The starting design is a 76-residue minibinder that sets its first helix, two strands and nearby loops against a Nocardia protein containing a resolvase/invertase-type recombinase catalytic domain.

Target sequence: MKPPAIGYLRRDISGVAQSWDETQIRSLAERLGYRFTKTVVFSNRTTDPIGRLLDVVATTEAVAVVIPDLTHLDPDLPDALLARCDIITVSPEVVHPRTIPALPA

Starting sequence: SAELERYAAAFRENRRDLLTSPVIARQIGDNFYFIAKINGVERLYEWPKGGRLTVLPKPFASREEAEEVLAALAAA

Here is the predicted structure of the unmutated complex.
């Protein structure tokens, strides 16, 4: 069984390219061997977007979140999100692996 | 070495839901490298001591190809 992945984007950032971004997200997730379930779409008016995204990750059991680029996650990779799943960007195509807790010296 | 085994164990736990084959783990200087088959595709991971795990963006056609890259890194 392929591991599940979700997409994520902010429609206020994608703008007129939203359909293209959704297509690229699904295409990349499938090419990398994930079972793509759905794209979460928020806006600049969404409250607690990382907390809500984490709820979807938990519910879908997603091991990866695929996004158009890092600007959709509000300039930096959120530590809380990366602690739970891989974050994969489309353009540039980059995999940010789930973080590993610090190892003892 | 014990340090390599600690990093390899942490890597395997981090990738547990994705791994389908044994992992090759090697230390080159202060970097730990892992060859792992993820979603049916062989990938090379790099983990600098004290740093963050990363993955080379291009997958490999075979484990042998990934091992050749790792050998070249060790020789450099």
């Amino acid at each position: 069984m392929k591991p599940p992945a979700i997409g994520y984007l902010r429609r206020d950032i994608s703008g007129v390219a939203q359909s293209w971004d959704e297509t690229q997200i699904r295409s990349l997730a499938e090419r990398l061997g994930y079972r793509f379930t759905k794209t979460v779409v928020f806006s600049n008016r969404t409250t607690d977007p990382i907390g809500r995204l984490l709820d979807v990750v938990a519910t879908t059991e997603a091991v990866a979140v695929v996004i158009p680029d890092l600007t959709h996650l509000d300039p930096d990779l959120p530590d809380a999100l990366l602690a739970r799943c891989d974050i994969i960007t489309v353009s540039p195509e980059v995999v940010h692996p789930r973080t590993i807790p610090a190892l003892p010296a | 070495s014990a340090e390599l085994e600690r990093y390899a164990a942490a890597f395997r736990e981090n990738r547990r839901d994705l791994l389908t084959s044994p992992v090759i783990a090697r230390q080159i200087g202060d970097n730990f490298y892992f060859i792992a088959k993820i979603n049916g595709v062989e990938r090379l991971y790099e983990w600098p001591k004290g740093g963050r795990l990363t993955v080379l963006p291009k997958p490999f056609a075979s484990r042998e190809e990934a091992e050749e890259v790792l050998a070249a890194l060790a020789a450099a």

From the binder's first helix, Tyr7 rests on target Leu103, Asn14 hydrogen-bonds to the backbone of target Arg98 and Thr99, and Arg15 forms a salt bridge with target Asp86. Binder Trp47, Leu53 and Val55 cover a hydrophobic stretch of the target made of Val95, Pro97, Ile100 and Leu103. Binder Leu18 and Asn39 meet target Pro3.

All structures and outcomes here are computed, so they are plausible predictions that no measurement has verified. Each variant is built from the best design so far, called the parent, and its edits carry forward only if it improves on that parent.

Would swapping the parent for the Arg6His/Phe11Asp variant improve binding?

Prediction: No, a setback. In the parent's first helix, Arg6 grazes the target's tail and Phe11 brushes target Ile100. The variant has no reliable modelled placement. A carboxylate beside a hydrophobic residue may be unwelcome, but the effects of the edits cannot be separated.

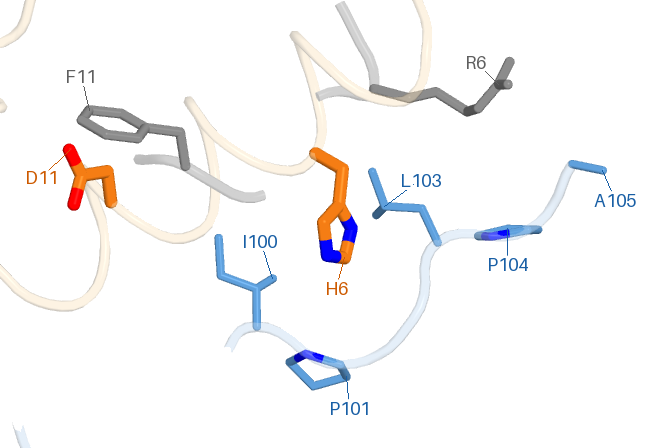
Arg6His/Phe11Asp is overlaid on the parent's pose, with old side chains gray, new ones orange, and target Ile100, Pro101, Leu103, Pro104 and Ala105 blue. In every panel, a dashed line is a polar contact in that particular model; the text counts only contacts that most of the models share.

Does Arg6Val/Ala10Gly retain, exceed or fall short of the parent's binding?

Prediction: It falls short. Both binder positions lightly touch the target around Leu103 in the parent, and the variant's position is uncertain. Valine and glycine favor helices less than the residues they replace, so the first helix may suffer.

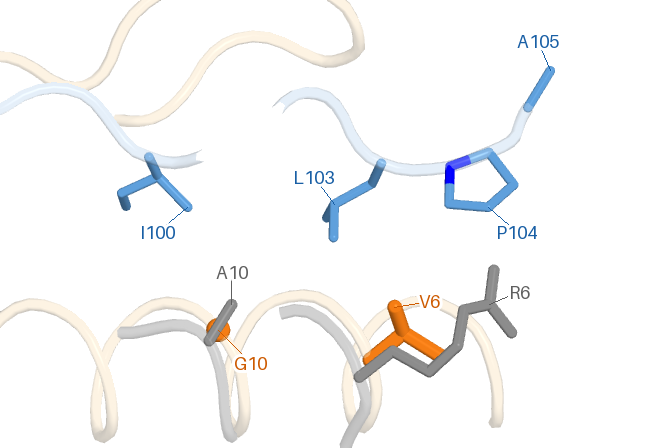
Arg6Val/Ala10Gly appears with target Ile100, Leu103, Pro104 and Ala105.

Gain, loss or no change from Arg15Met/Leu18Ile?

Prediction: Loss. No dependable docking emerges. Neutral methionine cannot keep the salt bridge to target Asp86, while isoleucine reshapes the loop side chain that meets target Pro3. Either could be responsible.

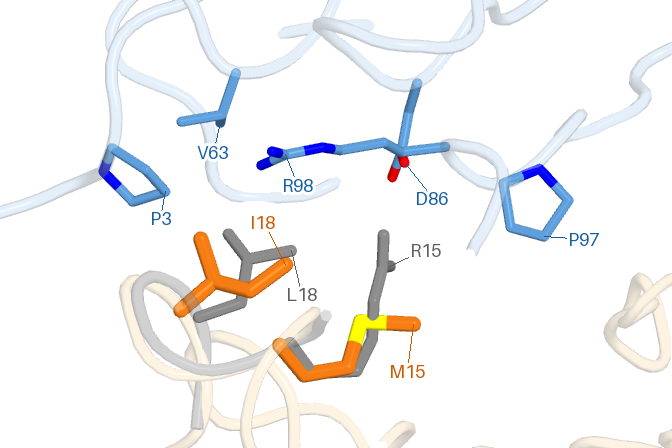
Arg15Met/Leu18Ile is overlaid on the parent's pose near target Pro3, Val63, Asp86 and Arg98.

Is the Asn14Gln variant worse at binding than the parent?

Prediction: Yes, worse. Binder Asn14 bonds to the target's backbone while leaning on target Ile100. Glutamine offers the same amide one carbon farther out, yet leaves the complex poorly defined, suggesting that reach matters here.

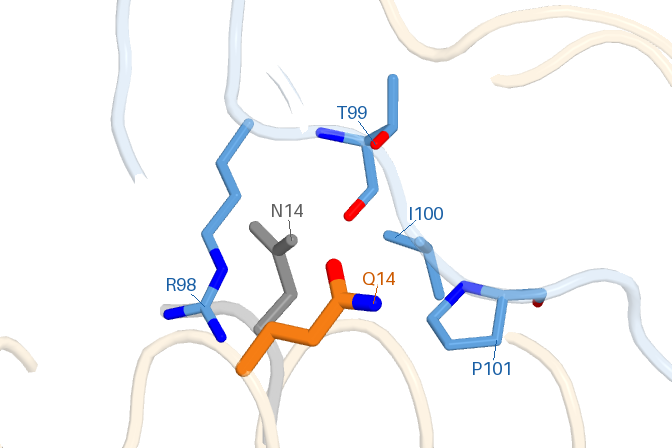
Asn14Gln is overlaid on the parent's pose beside target Arg98, Thr99, Ile100 and Pro101.

Would Asn14Ile/Arg52His give a better hit against the target?

Prediction: No, a setback. Isoleucine lacks the amide that binder Asn14 presents to the target's backbone, and histidine shortens a loop residue that skims target Asp79, Leu82 and Thr99. The variant finds no clear seat, and neither edit can be blamed alone.

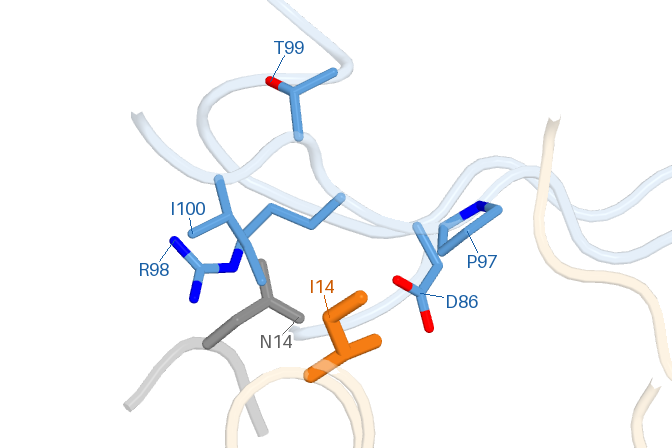
Asn14Ile appears with target Asp86, Pro97, Arg98, Thr99 and Ile100.

Does Val41Ile match, exceed or fall short of the parent's binding?

Prediction: It exceeds it. On the binder's third strand, valine makes no lasting target contact, whereas isoleucine reaches target Leu32. The extra carbon probably buries more hydrophobic surface. Elsewhere, binder Arg52 gains a salt bridge to target Asp79, and binder Asn14 loses its bond to target Arg98. This variant becomes the parent.

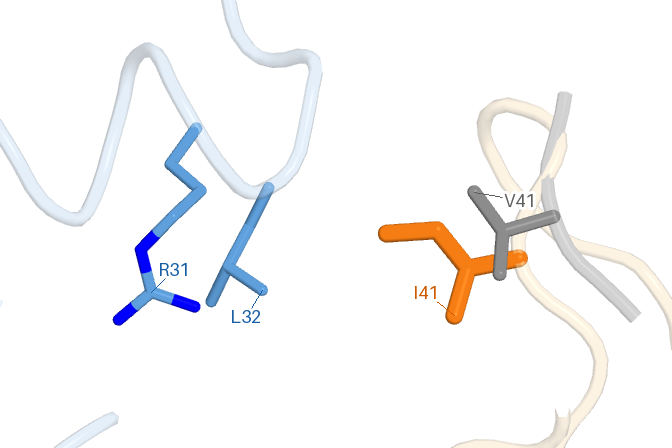
Val41Ile appears with target Arg31 and Leu32.

Gain, loss or no change from Lys58Ile?

Prediction: Loss. Neither side chain at this binder loop position holds on to the target. Binder Leu18 picks up target Val63, but binder Arg52 loses its salt bridge to target Asp79, so the cost may be indirect.

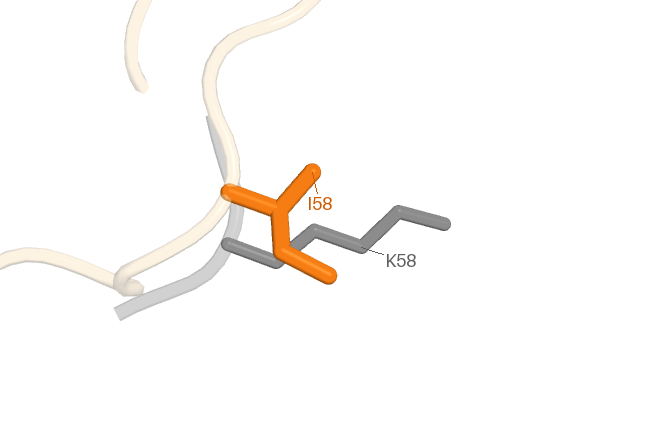
Lys58Ile is shown with no target residue close enough to draw.

Does Trp47Val/Val55Phe bind worse than the parent?

Prediction: Yes, far worse. On the parent's strands, Trp47 covers target Ile100 and Leu103, and Val55 meets target Val95. The variant cannot be placed reliably. Shrinking the first side chain may leave a gap, and enlarging the second may crowd the interface.

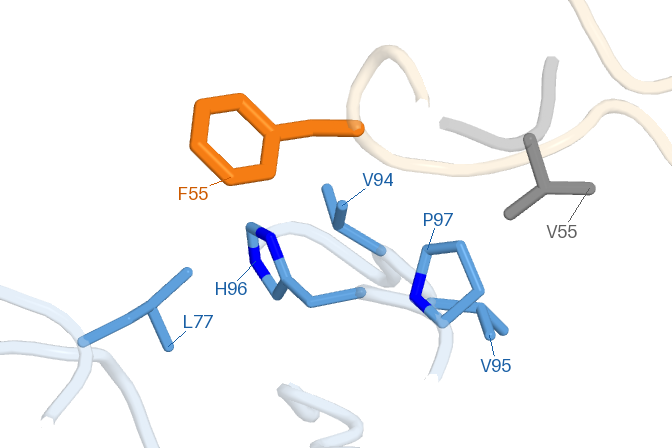
Val55Phe is overlaid on the parent's pose near target Leu77, Val94, Val95, His96 and Pro97.

Would replacing the parent with the Leu18Thr variant improve binding?

Prediction: Yes, a large improvement. Threonine keeps this loop's contact with target Pro3, and neighboring binder Asp17 now settles against target Val63. Binder Asn14 switches its backbone partner from target Thr99 to Arg98. The gain comes even though binder Arg52 loses its salt bridge and binder Arg15 sits near the like-charged target Arg98. A smaller, partly polar residue may let the loop fit more closely. This variant becomes the parent.

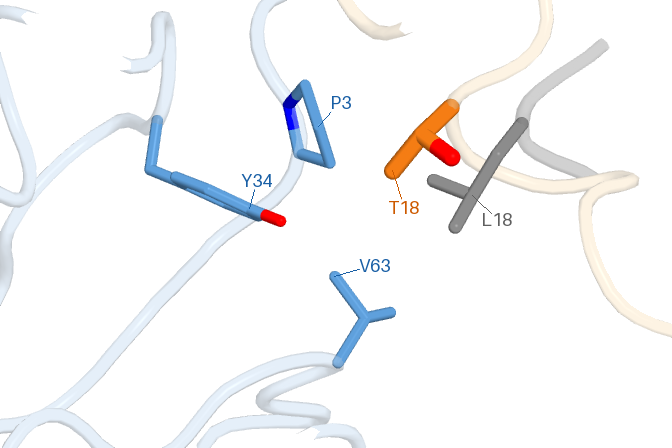
Leu18Thr appears with target Pro3, Tyr34 and Val63.

Does Asn14Tyr/Asn31Thr retain, exceed or fall short of the parent's binding?

Prediction: It falls far short. The modelled complex loses its definition. Binder Asn31, on the second strand, has no regular target partner, so suspicion falls on the bulky ring replacing binder Asn14 beside target Arg98 and Ile100, though this pair cannot prove it.

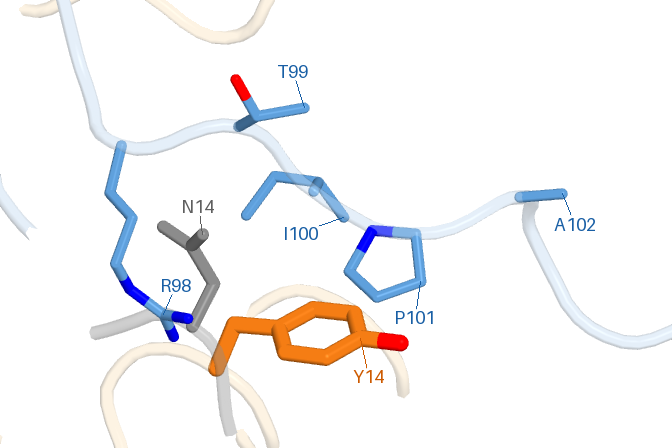
Asn14Tyr appears with target Arg98 through Ala102.

Gain, loss or no change from Arg15Val/Trp47Phe?

Prediction: A large loss. Valine removes the charge that pairs with target Asp86, and phenylalanine offers less surface to target Ile100, Leu103 and Pro104. Both could contribute, and no trustworthy arrangement remains to inspect.

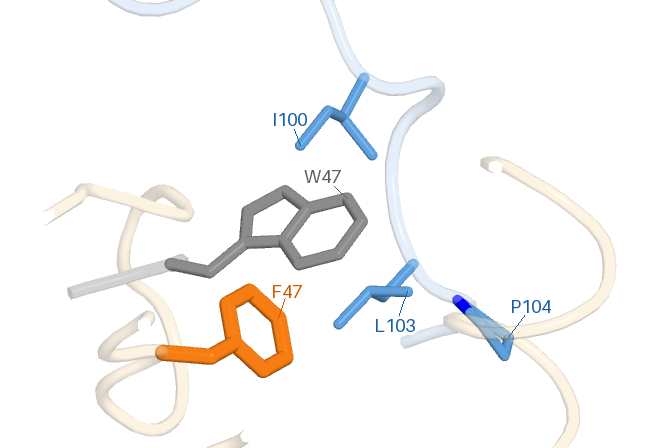
Trp47Phe appears with target Ile100, Leu103 and Pro104.

Is Pro57Val/Pro59Arg worse at binding than the parent?

Prediction: No, it's better. Binder position 57, on the fourth strand, has no steady partner before or after, while the new loop arginine just reaches target Arg31. Between them, binder Lys58 gains a hydrogen bond to the backbone of target Glu93. Removing the prolines may free this segment to adjust, though neither edit earns separate credit. Both carry forward into the new parent.

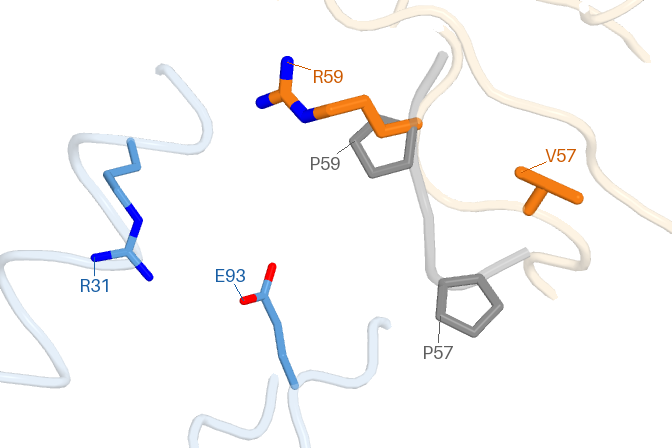
Pro57Val/Pro59Arg appears with target Arg31 and Glu93.

Would trading the parent for Tyr45Leu/Val55Phe improve our hit?

Prediction: No, a large setback. In the parent's strands, Tyr45 lies against target Pro97, and Val55 against target Val95 and Pro97. The variant's placement is unresolved. Phenylalanine at binder position 55 again accompanies a steep decline, but losing tyrosine's ring against proline could matter as much.

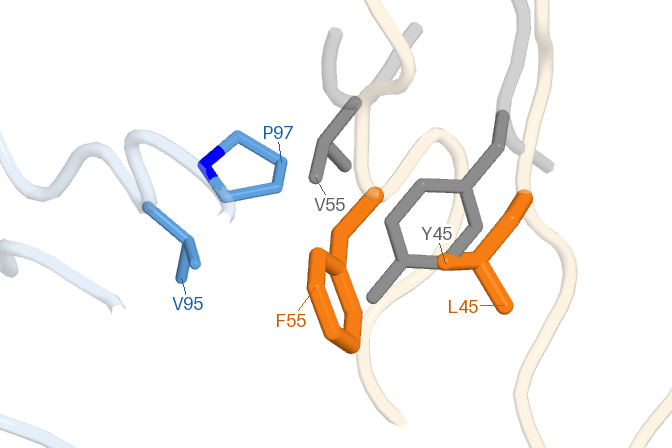
Tyr45Leu/Val55Phe appears with target Val95 and Pro97.

Does Arg43Met/Val55Thr keep, exceed or fall short of the parent's binding?

Prediction: It falls far short. Binder Arg43, on the third strand, only brushes target Leu32 and Val95 in the parent, and the variant has no convincing fit. Threonine keeps valine's shape but brings a hydroxyl to a hydrophobic patch, a plausible cost that is not isolated here.

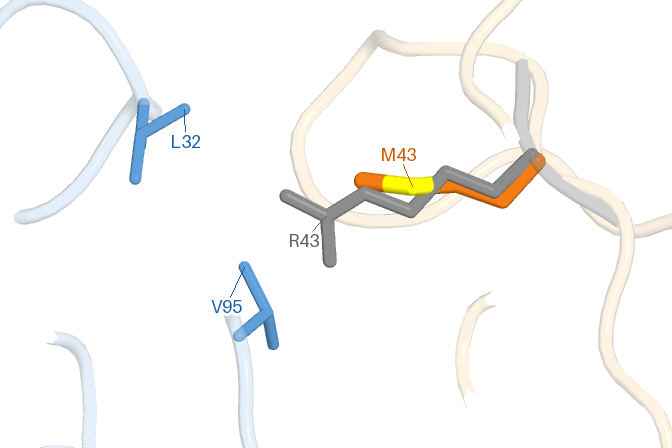
Arg43Met is overlaid on the parent's pose beside target Leu32 and Val95.

Gain, loss or no change from Thr18Leu?

Prediction: A large loss. Leucine still meets target Pro3, but binder Asp17 leaves target Val63, and binder Asn14 shifts back from target Arg98 to Thr99. Binder Lys58 also trades its bond to target Glu93 for contact with Val95. The reversal supports the idea that threonine helps seat its neighbors.

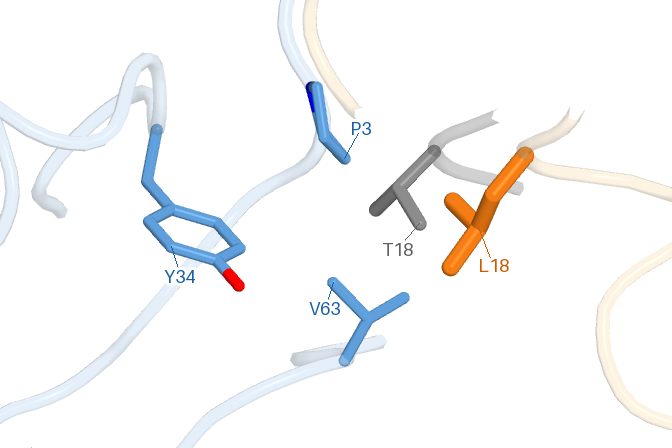
Thr18Leu appears with target Pro3, Tyr34 and Val63.

Is the Arg15Asn variant a poorer binder than the parent?

Prediction: Yes, far poorer. Short, neutral asparagine gives up the salt bridge to target Asp86 and only grazes target Arg98 and Ile100. New packing appears elsewhere, but binder Asp17 and Thr18 lose their contacts and binder Asn14 loses its bond to the backbone of target Arg98. The bridge seems worth more than relief from the nearby like charge.

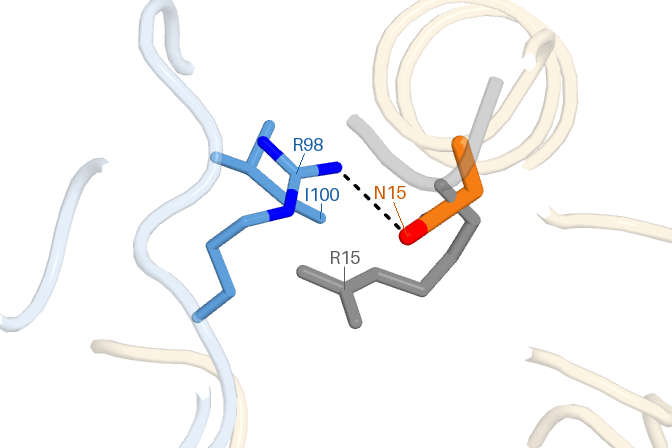
Arg15Asn appears with target Arg98 and Ile100, with the old binder laid onto the new pose.

Would swapping the parent for Thr18Ala improve binding?

Prediction: No, a large setback. Alanine no longer holds target Pro3, binder Asp17 leaves target Val63, and binder Asn14 loses its bond to the backbone of target Arg98. New hydrogen bonds to target Tyr34 and Arg31 do not compensate. Small size alone apparently does not explain threonine's advantage.

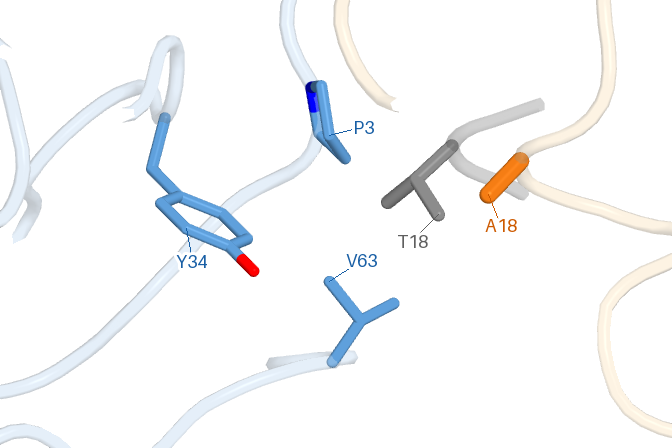
Thr18Ala appears with target Pro3, Tyr34 and Val63.

The best design overall carries Leu18Thr/Val41Ile/Pro57Val/Pro59Arg. It is predicted to bind far better than the start, with a confidently modelled interface.

Final sequence: SAELERYAAAFRENRRDTLTSPVIARQIGDNFYFIAKINGIERLYEWPKGGRLTVLVKRFASREEAEEVLAALAAA

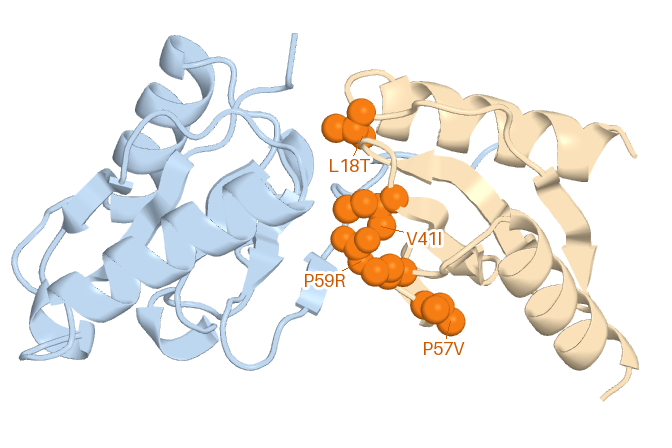
The whole final complex shows the target in pale blue, the binder in pale orange, and side chains that differ from the start as orange spheres.

For this target, the predictions favor a binder with precise polar anchors on its first helix: the short amide of Asn14 for the backbone of target Arg98, and the long, positive Arg15 for target Asp86. At binder position 18, beside target Pro3, they prefer threonine to either leucine or alanine. Binder Ile41 supplies hydrophobic reach to target Leu32, and binder Val57 and Arg59 are favored as a pair, with Lys58 between them bonding to target Glu93.

The predictions also favor keeping binder Tyr45, Trp47 and Val55 as aromatic and compact nonpolar cover for target Val95, Pro97 and Ile100, although that evidence comes from paired edits. They argue against lengthening binder Asn14 or removing the charge of binder Arg15 and, more tentatively, against shrinking those aromatic residues or making binder position 55 bulky or polar.